Mutating a minibinder against a fungal glutathione S-transferase

The target is mitochondrial glutathione S-transferase 3 from Agaricomycetes.

Target sequence: MPTIVVPQGFSFVLVASASTVFLNMWQHIRVNNARQAAKIDYPQMYAEKNEAASSKEAYIFNCVQRAHQNTLESLPHYLLNLFVTGLKRPYLSASLGALWLAGRIFYTIGYSSGDPKKRLTRGGYLSSAALIGLILTSTYTVYEFVVEDL

Starting binder sequence: GIPIEISDQDIEDIIEIISLYKKFYKALRESKTSPKAYELMEKLLFIGDMKSLAFIIKILKKMQ

Predicted structure:
């Protein structure tokens, strides 16, 4: 059986990873509530453009759904760089992971206000900065592993 | 460091999760408003995330 060796403190990286499950469930619940308010039946993913133009509830549903979809689009990139950084730098990885999660929470709340421009003013910038930090530290961690193999 | 053994079942679950994400990205490239993309989002939540959580809990127990 293959074996992976993780550092002491990697448990905090795993907590950050597990927390994304609860983030996803929370966003899914918000979508379901907005769908009911807009009276848009499953499996329609987004209100049509003319619906959103004439119904505040349909517009809000589209905003909430976009926030959920955007988080799921980013998630594999987040998890990959979180784990790789965590293999050598578990506390830095978990810290950046927590910042990304906080940013996602604020991003979701801001986007759900009905003003899509607000998604970038508080949570969006925080999440983007945390993800860039994870990508840079992950890249350096990969370099270190390559050097070790020489 | 702490050695963690990875079972055959763990590998199968990880492959399934990756496959769901690949299908999701493919569906999004074809249409971001597709009912297929939404169906795959639900599979990620109810299948992928549940398997991910079970795997994470297993690893946390091994680290204790």
């Amino acid at each position: 059986m293959p074996t992976i060796v993780v550092p002491q403190g990697f448990s905090f990286v795993l907590v950050a990873s597990a927390s994304t499950v609860f983030l996803n469930m929370w966003q899914h619940i918000r979508v379901n509530n907005a769908r009911q308010a807009a009276k848009i039946d499953y499996p329609q993913m987004y209100a049509e453009k003319n619906e959103a133009a004439s119904s505040k509830e349909a517009y809000i549903f589209n905003c909430v759904q976009r926030a959920h979809q955007n988080t799921l689009e980013s998630l594999p990139h987040y998890l990959l760089n979180l784990f790789v950084t965590g293999l050598k730098r578990p506390y830095l990885s978990a810290s950046l992971g927590a910042l990304w999660l906080a940013g996602r929470i604020f991003y979701t709340i801001g986007y759900s206000s009905g003003d899509p421009k607000k998604r970038l003013t508080r949570g969006g910038y925080l999440s983007s900065a945390a993800l860039i930090g994870l990508i840079l530290t992950s890249t350096y961690t990969v370099y270190e592993f390559v050097v070790e193999d020489l | 460091g702490i050695p963690i053994e990875i079972s055959d079942q763990d590998i199968e679950d990880i492959i399934e999760i990756i496959s769901l994400y690949k299908k999701f990205y493919k569906a999004l490239r074809e249409s971001k408003t597709s009912p297929k993309a939404y169906e795959l989002m639900e599979k990620l939540l109810f299948i992928g995330d549940m398997k991910s959580l079970a795997f994470i809990i297993k690893i946390l127990k091994k680290m204790q």

All structures and binding outcomes here are computed predictions, not measurements.

The first round makes Y25L in the binder's first helix, where Tyr25 lies against the target's Glu73 and hydrogen-bonds to its backbone. With Y25L in place, the target is predicted to be engaged about as well as by the starting design, which remains the reference. Leucine has no hydroxyl and only grazes Glu73, so that bond seems dispensable here.

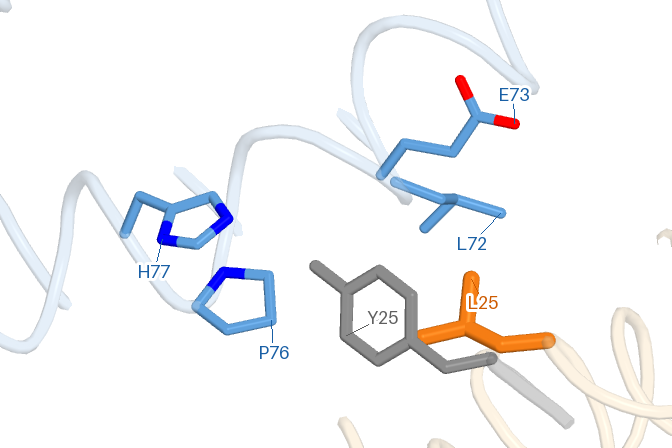
Y25L beside target Glu73 and Pro76, with the old side chain gray, the new one orange and target residues blue. In every panel, a dashed line is a polar contact in that particular model; the text follows the consensus of the predictions, so the two can differ.

Next comes L45F, in the second helix, where Leu45 rests against the target's Asn24 and His28. The L45F form is predicted to grip less tightly and is dropped. The ring keeps those neighbors and adds target Met25, but binder Leu28 loses target Gln69. The extra bulk may shift how the helices sit.

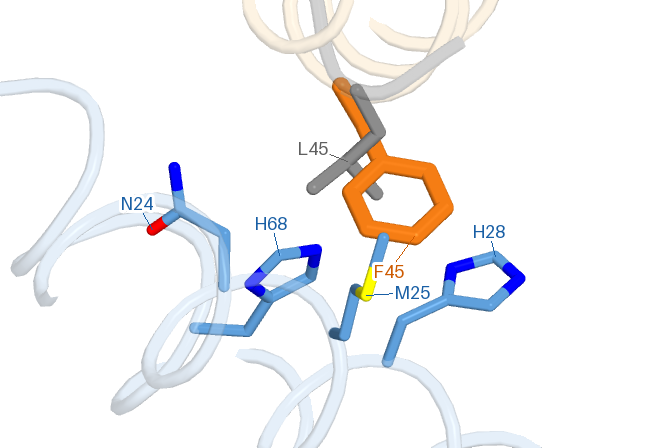
L45F with target Asn24, Met25, His28 and His68.

M63Q changes a methionine near the binder's C-terminus that touches the target's Val6, Phe10 and Ser11. Provided M63Q is present, the hold is expected to loosen, so Met63 stays. Glutamine merely brushes Ser11. Although similar in length, it ends in a polar amide, probably a poor match for this greasy patch.

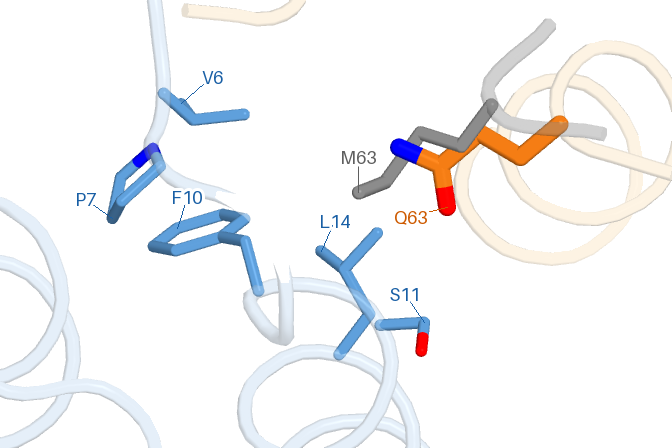
M63Q with target Val6, Phe10 and Ser11.

M41Q makes the same exchange in the middle of the binder, where Met41 contacts the target's Met45, His68, Gln69 and Leu72. M41Q appears to improve predicted binding and becomes the reference. Gln41 keeps Leu72 and hydrogen-bonds to target Gln65, while binder Lys32 and Tyr38 gain bonds to target Gln69 and Arg35. This site is more polar, and the amide likely finds partners that methionine cannot use.

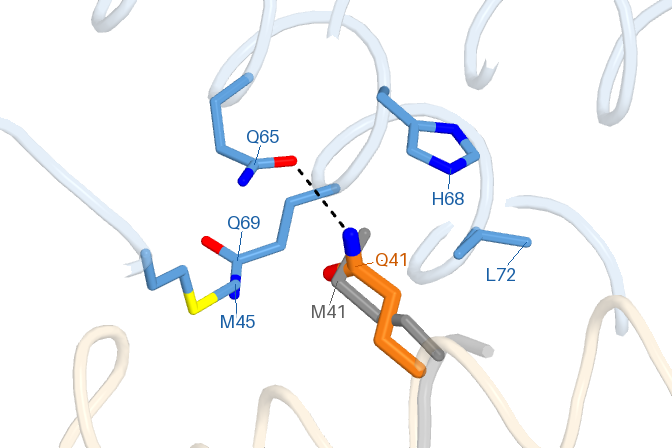
M41Q among target Met45, Gln65, His68, Gln69 and Leu72.

Round five combines G1P/Y25I/L45H/I56K. Binder Gly1 skims the target's Val5 and Val6, Tyr25 meets Glu73 and Pro76, Leu45 meets Asn24 and His28, and Ile56 covers Leu14, Ser17 and Ala18. Given these mutations, the variant is expected to fall far short of the reference and is discarded. His45 bonds to target His68 and Lys56 to the Ser17 backbone, but Lys56 gives up Leu14 and Ile25 hardly reaches the target. A charge on a nonpolar surface is a plausible cost, though no mutation is isolated.

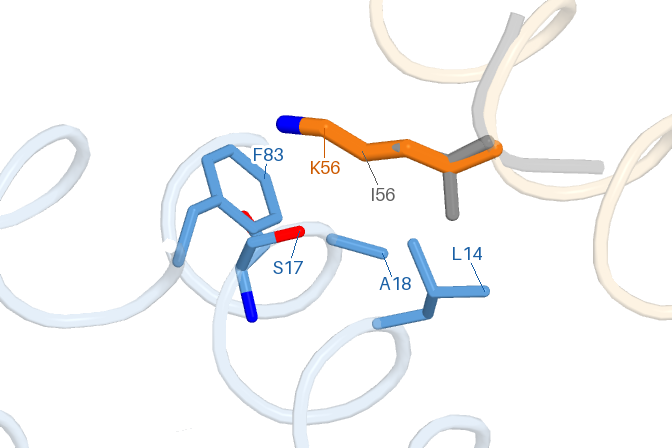
I56K with target Leu14, Ser17 and Ala18.

In F24Y/Y25D/I56L/I59T, the first pair of binder residues starts out against the target's Leu72, Glu73 and Pro76, and both isoleucines against Leu14. With this set in place, predicted engagement is far worse, and the reference stands. Leu56 and Thr59 preserve their contacts, whereas Tyr24 makes only glancing ones and Asp25 none that last. Aspartate near target Glu73 may be repelled, but the blame cannot be apportioned.

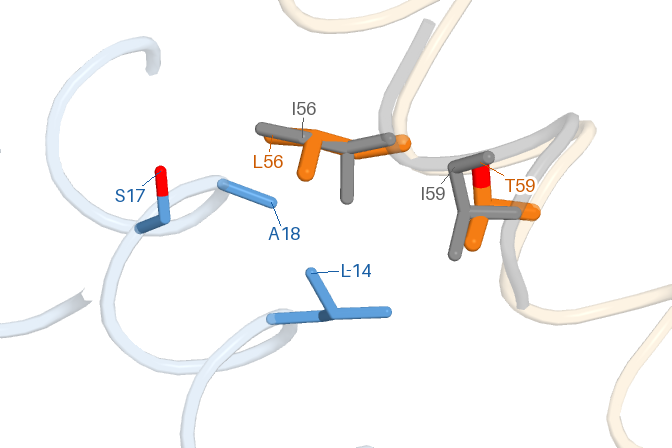
I56L and I59T with target Leu14, Ser17 and Ala18.

S7T/I18L/E39L/M50I changes more peripheral positions: binder Ser7, Ile18 and Glu39 have no persistent target contact, and Met50 just grazes the target's Val21. This form is predicted to grip more tightly, and the whole set enters the reference. Of the new residues only Leu39 engages, lying against the target's Tyr42 and Pro43, whose rings suit a hydrophobic partner. It is the obvious candidate, although binder Tyr21 also gains a bond to the target's Leu72 backbone, and this round cannot separate the contributions.

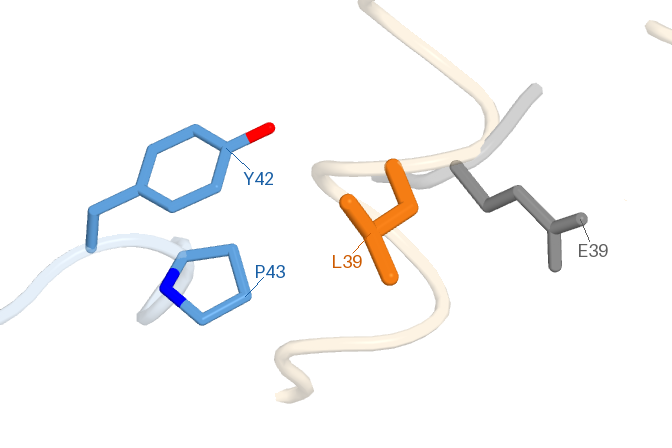
E39L with target Tyr42 and Pro43.

G48V adds a side chain in the binder's second helix, where Gly48 has no regular target contact. Provided valine is present, the hold is expected to loosen greatly, so glycine stays. Val48 only brushes target Leu75, and binder Phe46 loses target His28. There may be too little room for a branched side chain, which is also a mediocre helix former.

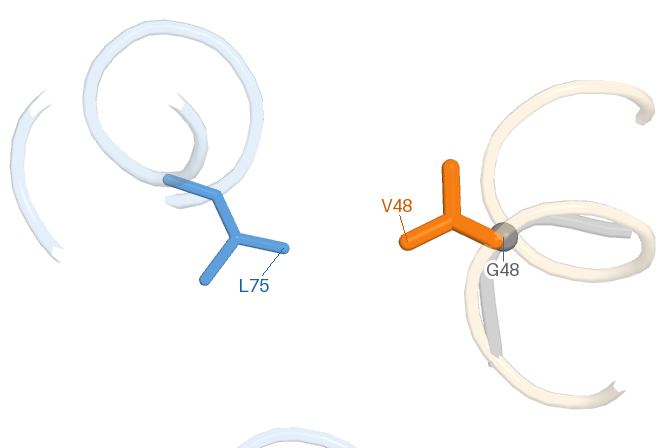
G48V near target Leu75.

L60M alters the binder leucine lying against the target's Ser11 and Leu14. It appears to have little effect on predicted binding, and the reference is unchanged. Methionine reaches the same residues, suggesting that either nonpolar chain serves.

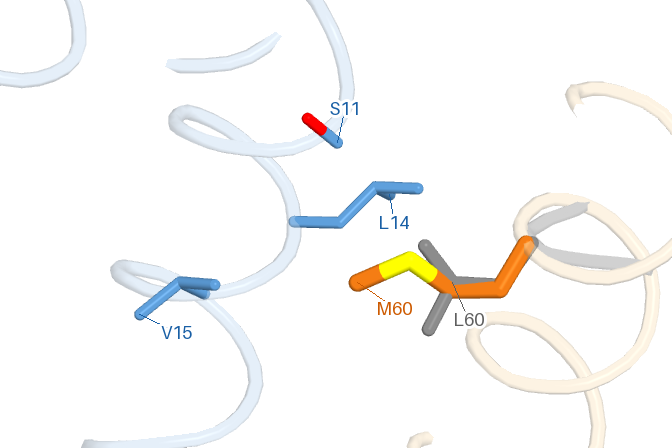
L60M with target Ser11, Leu14 and Val15.

F55T replaces a binder ring that rests on the target's Phe83. Given F55T, the variant is expected to fall well below the reference and is set aside. Threonine makes no lasting contact, and binder Tyr21 loses target Leu72. The aromatic pairing probably anchors this part of the helix.

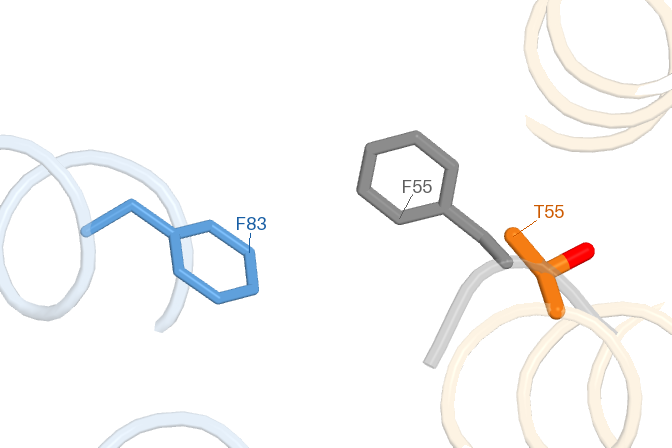
F55T with target Phe83.

Round eleven tries L45F on the current reference, where Leu45 still touches the target's Asn24 and His28. With L45F in place, the target is engaged far worse in the model, and leucine is kept. The ring again adds target Met25, while binder Tyr21 and Phe24 lose or exchange partners. Both backgrounds suggest that phenylalanine here disturbs the fit of the first helix.

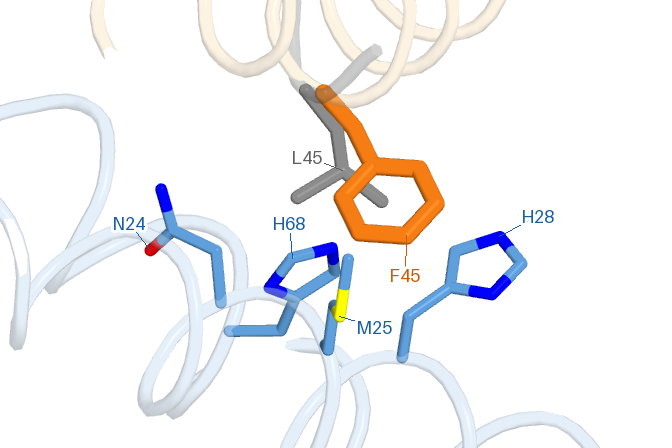
L45F in this background, with target Asn24, Met25, His28 and His68.

D13E lengthens an acidic side chain in the binder's first helix that has no sustained target contact. The D13E form is predicted to grip more tightly and becomes the reference. Glu13 has no such contact either. Elsewhere, binder Ile2, Ile4 and Phe24 gain target Gln8, Ile4 and Leu72, respectively, while Tyr21 loses its contacts. These shifts do not clearly explain the gain; glutamate's greater helix propensity may help.

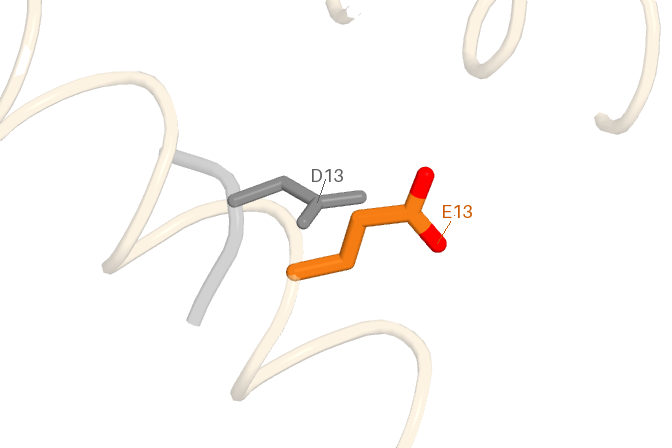
D13E, with the old binder laid onto the new pose and no target residue near enough to draw.

Next is Y25F/L28Q/E42D/L60F. Binder Tyr25 now bonds to the target's Leu72 backbone and touches Pro76, Leu28 meets Leu72, Glu42 lies against His28 and bonds to Tyr42, and Leu60 meets Ser11 and Leu14. Provided these mutations are present, the hold is expected to loosen, so none is kept. Phe25 and Gln28 largely release Leu72, and the shorter Asp42 keeps its bond but loses its packing. Phe60 adds target Val15, apparently too little to offset the combined losses.

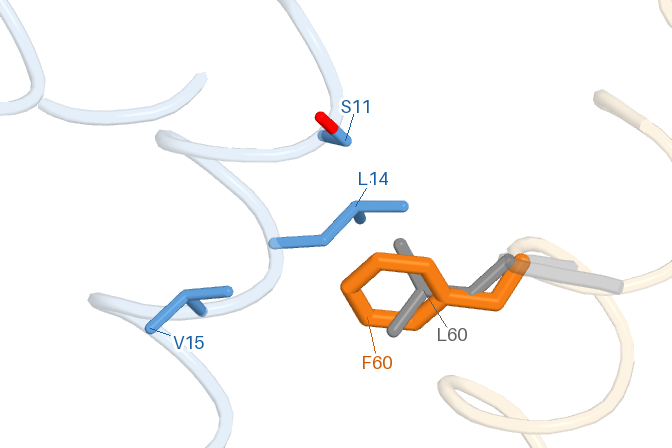
L60F with target Ser11, Leu14 and Val15.

P3E falls in the binder's N-terminal strand, where Pro3 lightly touches the target's Thr3, Ile4 and Val5. P3E appears to impair predicted binding severely and is dropped. Glu3 makes little contact, and packing between the Ile4 residues of the two chains disappears. Proline may hold the strand in a shape suited to pairing, though the local contacts hardly explain so large a loss.

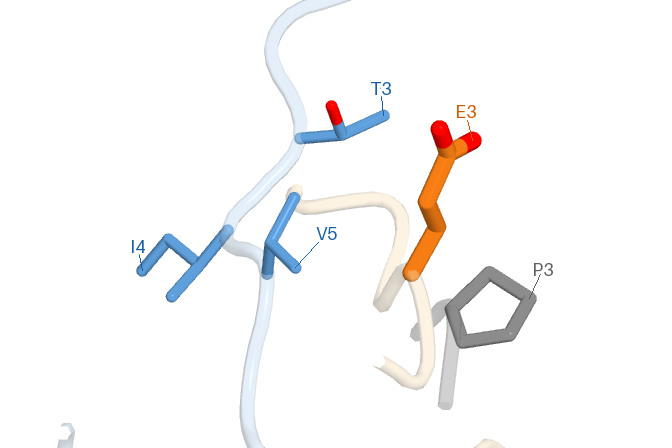
P3E opposite target Thr3, Ile4 and Val5.

L39N changes the binder leucine against the target's Tyr42 and Pro43. Given L39N, the variant is expected to fall far short of the reference, which stands. The short, polar asparagine leaves both rings. This isolates position 39 and supports the idea that leucine contributed to the earlier gain.

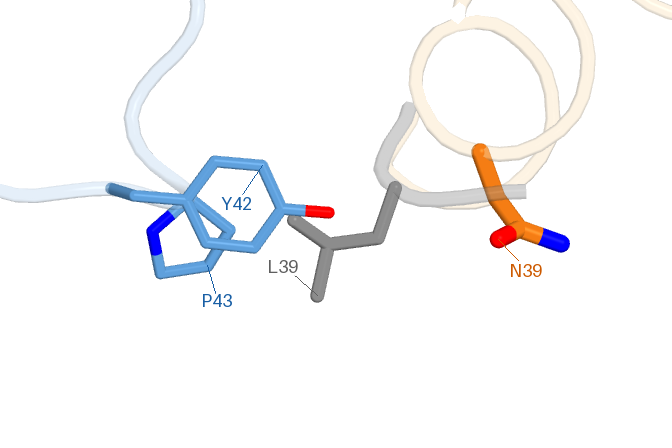
L39N with target Tyr42 and Pro43.

G1W/S31M/L39E/D49I replaces binder Gly1, which skims the target's Val5 and Val6; Ser31, against Met45; Leu39, against Tyr42 and Pro43; and Asp49, which touches Val21 and bonds to Asn24. With these in place, predicted engagement is far worse, and the set is discarded. Trp1 spreads over target Val5 to Pro7, Glu39 still reaches both rings, and Ile49 adds target Met25. However, Met31 loses contact and Ile49 cannot keep the Asn24 bond. Those losses, or the restored charge at 39, could each contribute.

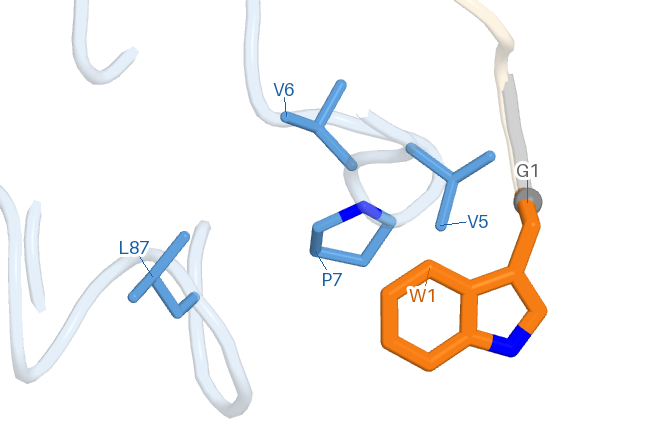
G1W with target Val5, Val6 and Pro7.

The best design is the reference from round twelve, carrying S7T/D13E/I18L/E39L/M41Q/M50I. Its modeled interface is confident, and it is predicted to bind far better than the start.

Final binder sequence: GIPIEITDQDIEEIIEILSLYKKFYKALRESKTSPKAYLLQEKLLFIGDIKSLAFIIKILKKMQ

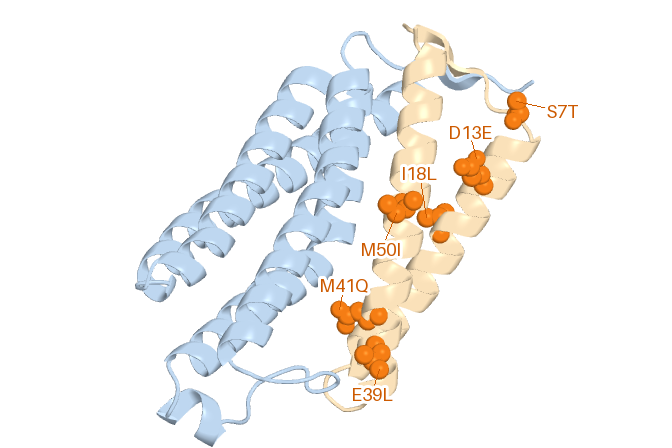
The final complex, with the target pale blue, the binder pale orange and side chains differing from the start as orange spheres.

The predictions favor a binder that pairs a strand with the target's N-terminus, through Ile2, Ile4 and Ile6 with Pro3 retained, and lays mostly nonpolar side chains along the target's helices. They favor Met63 at target Phe10, leucine or methionine at 60 and an aliphatic residue at 56 against Leu14, and Phe55 near Phe83. Binder Leu39 suits the target's Tyr42 and Pro43, while Phe24, Tyr25 and Leu28 cover Leu72.

Polar side chains are favored where they find partners: binder Gln41 by the target's Gln65 and Gln69, bonding to the latter in the final model. Tyr38, Glu42 and Asp49 also hydrogen-bond to the target, though none is tested alone. Away from the interface, glutamate is preferred to aspartate at 13. The models argue against phenylalanine at 45, valine at 48, glutamate at 3, and the polar replacements tried at 39, 55 and 63.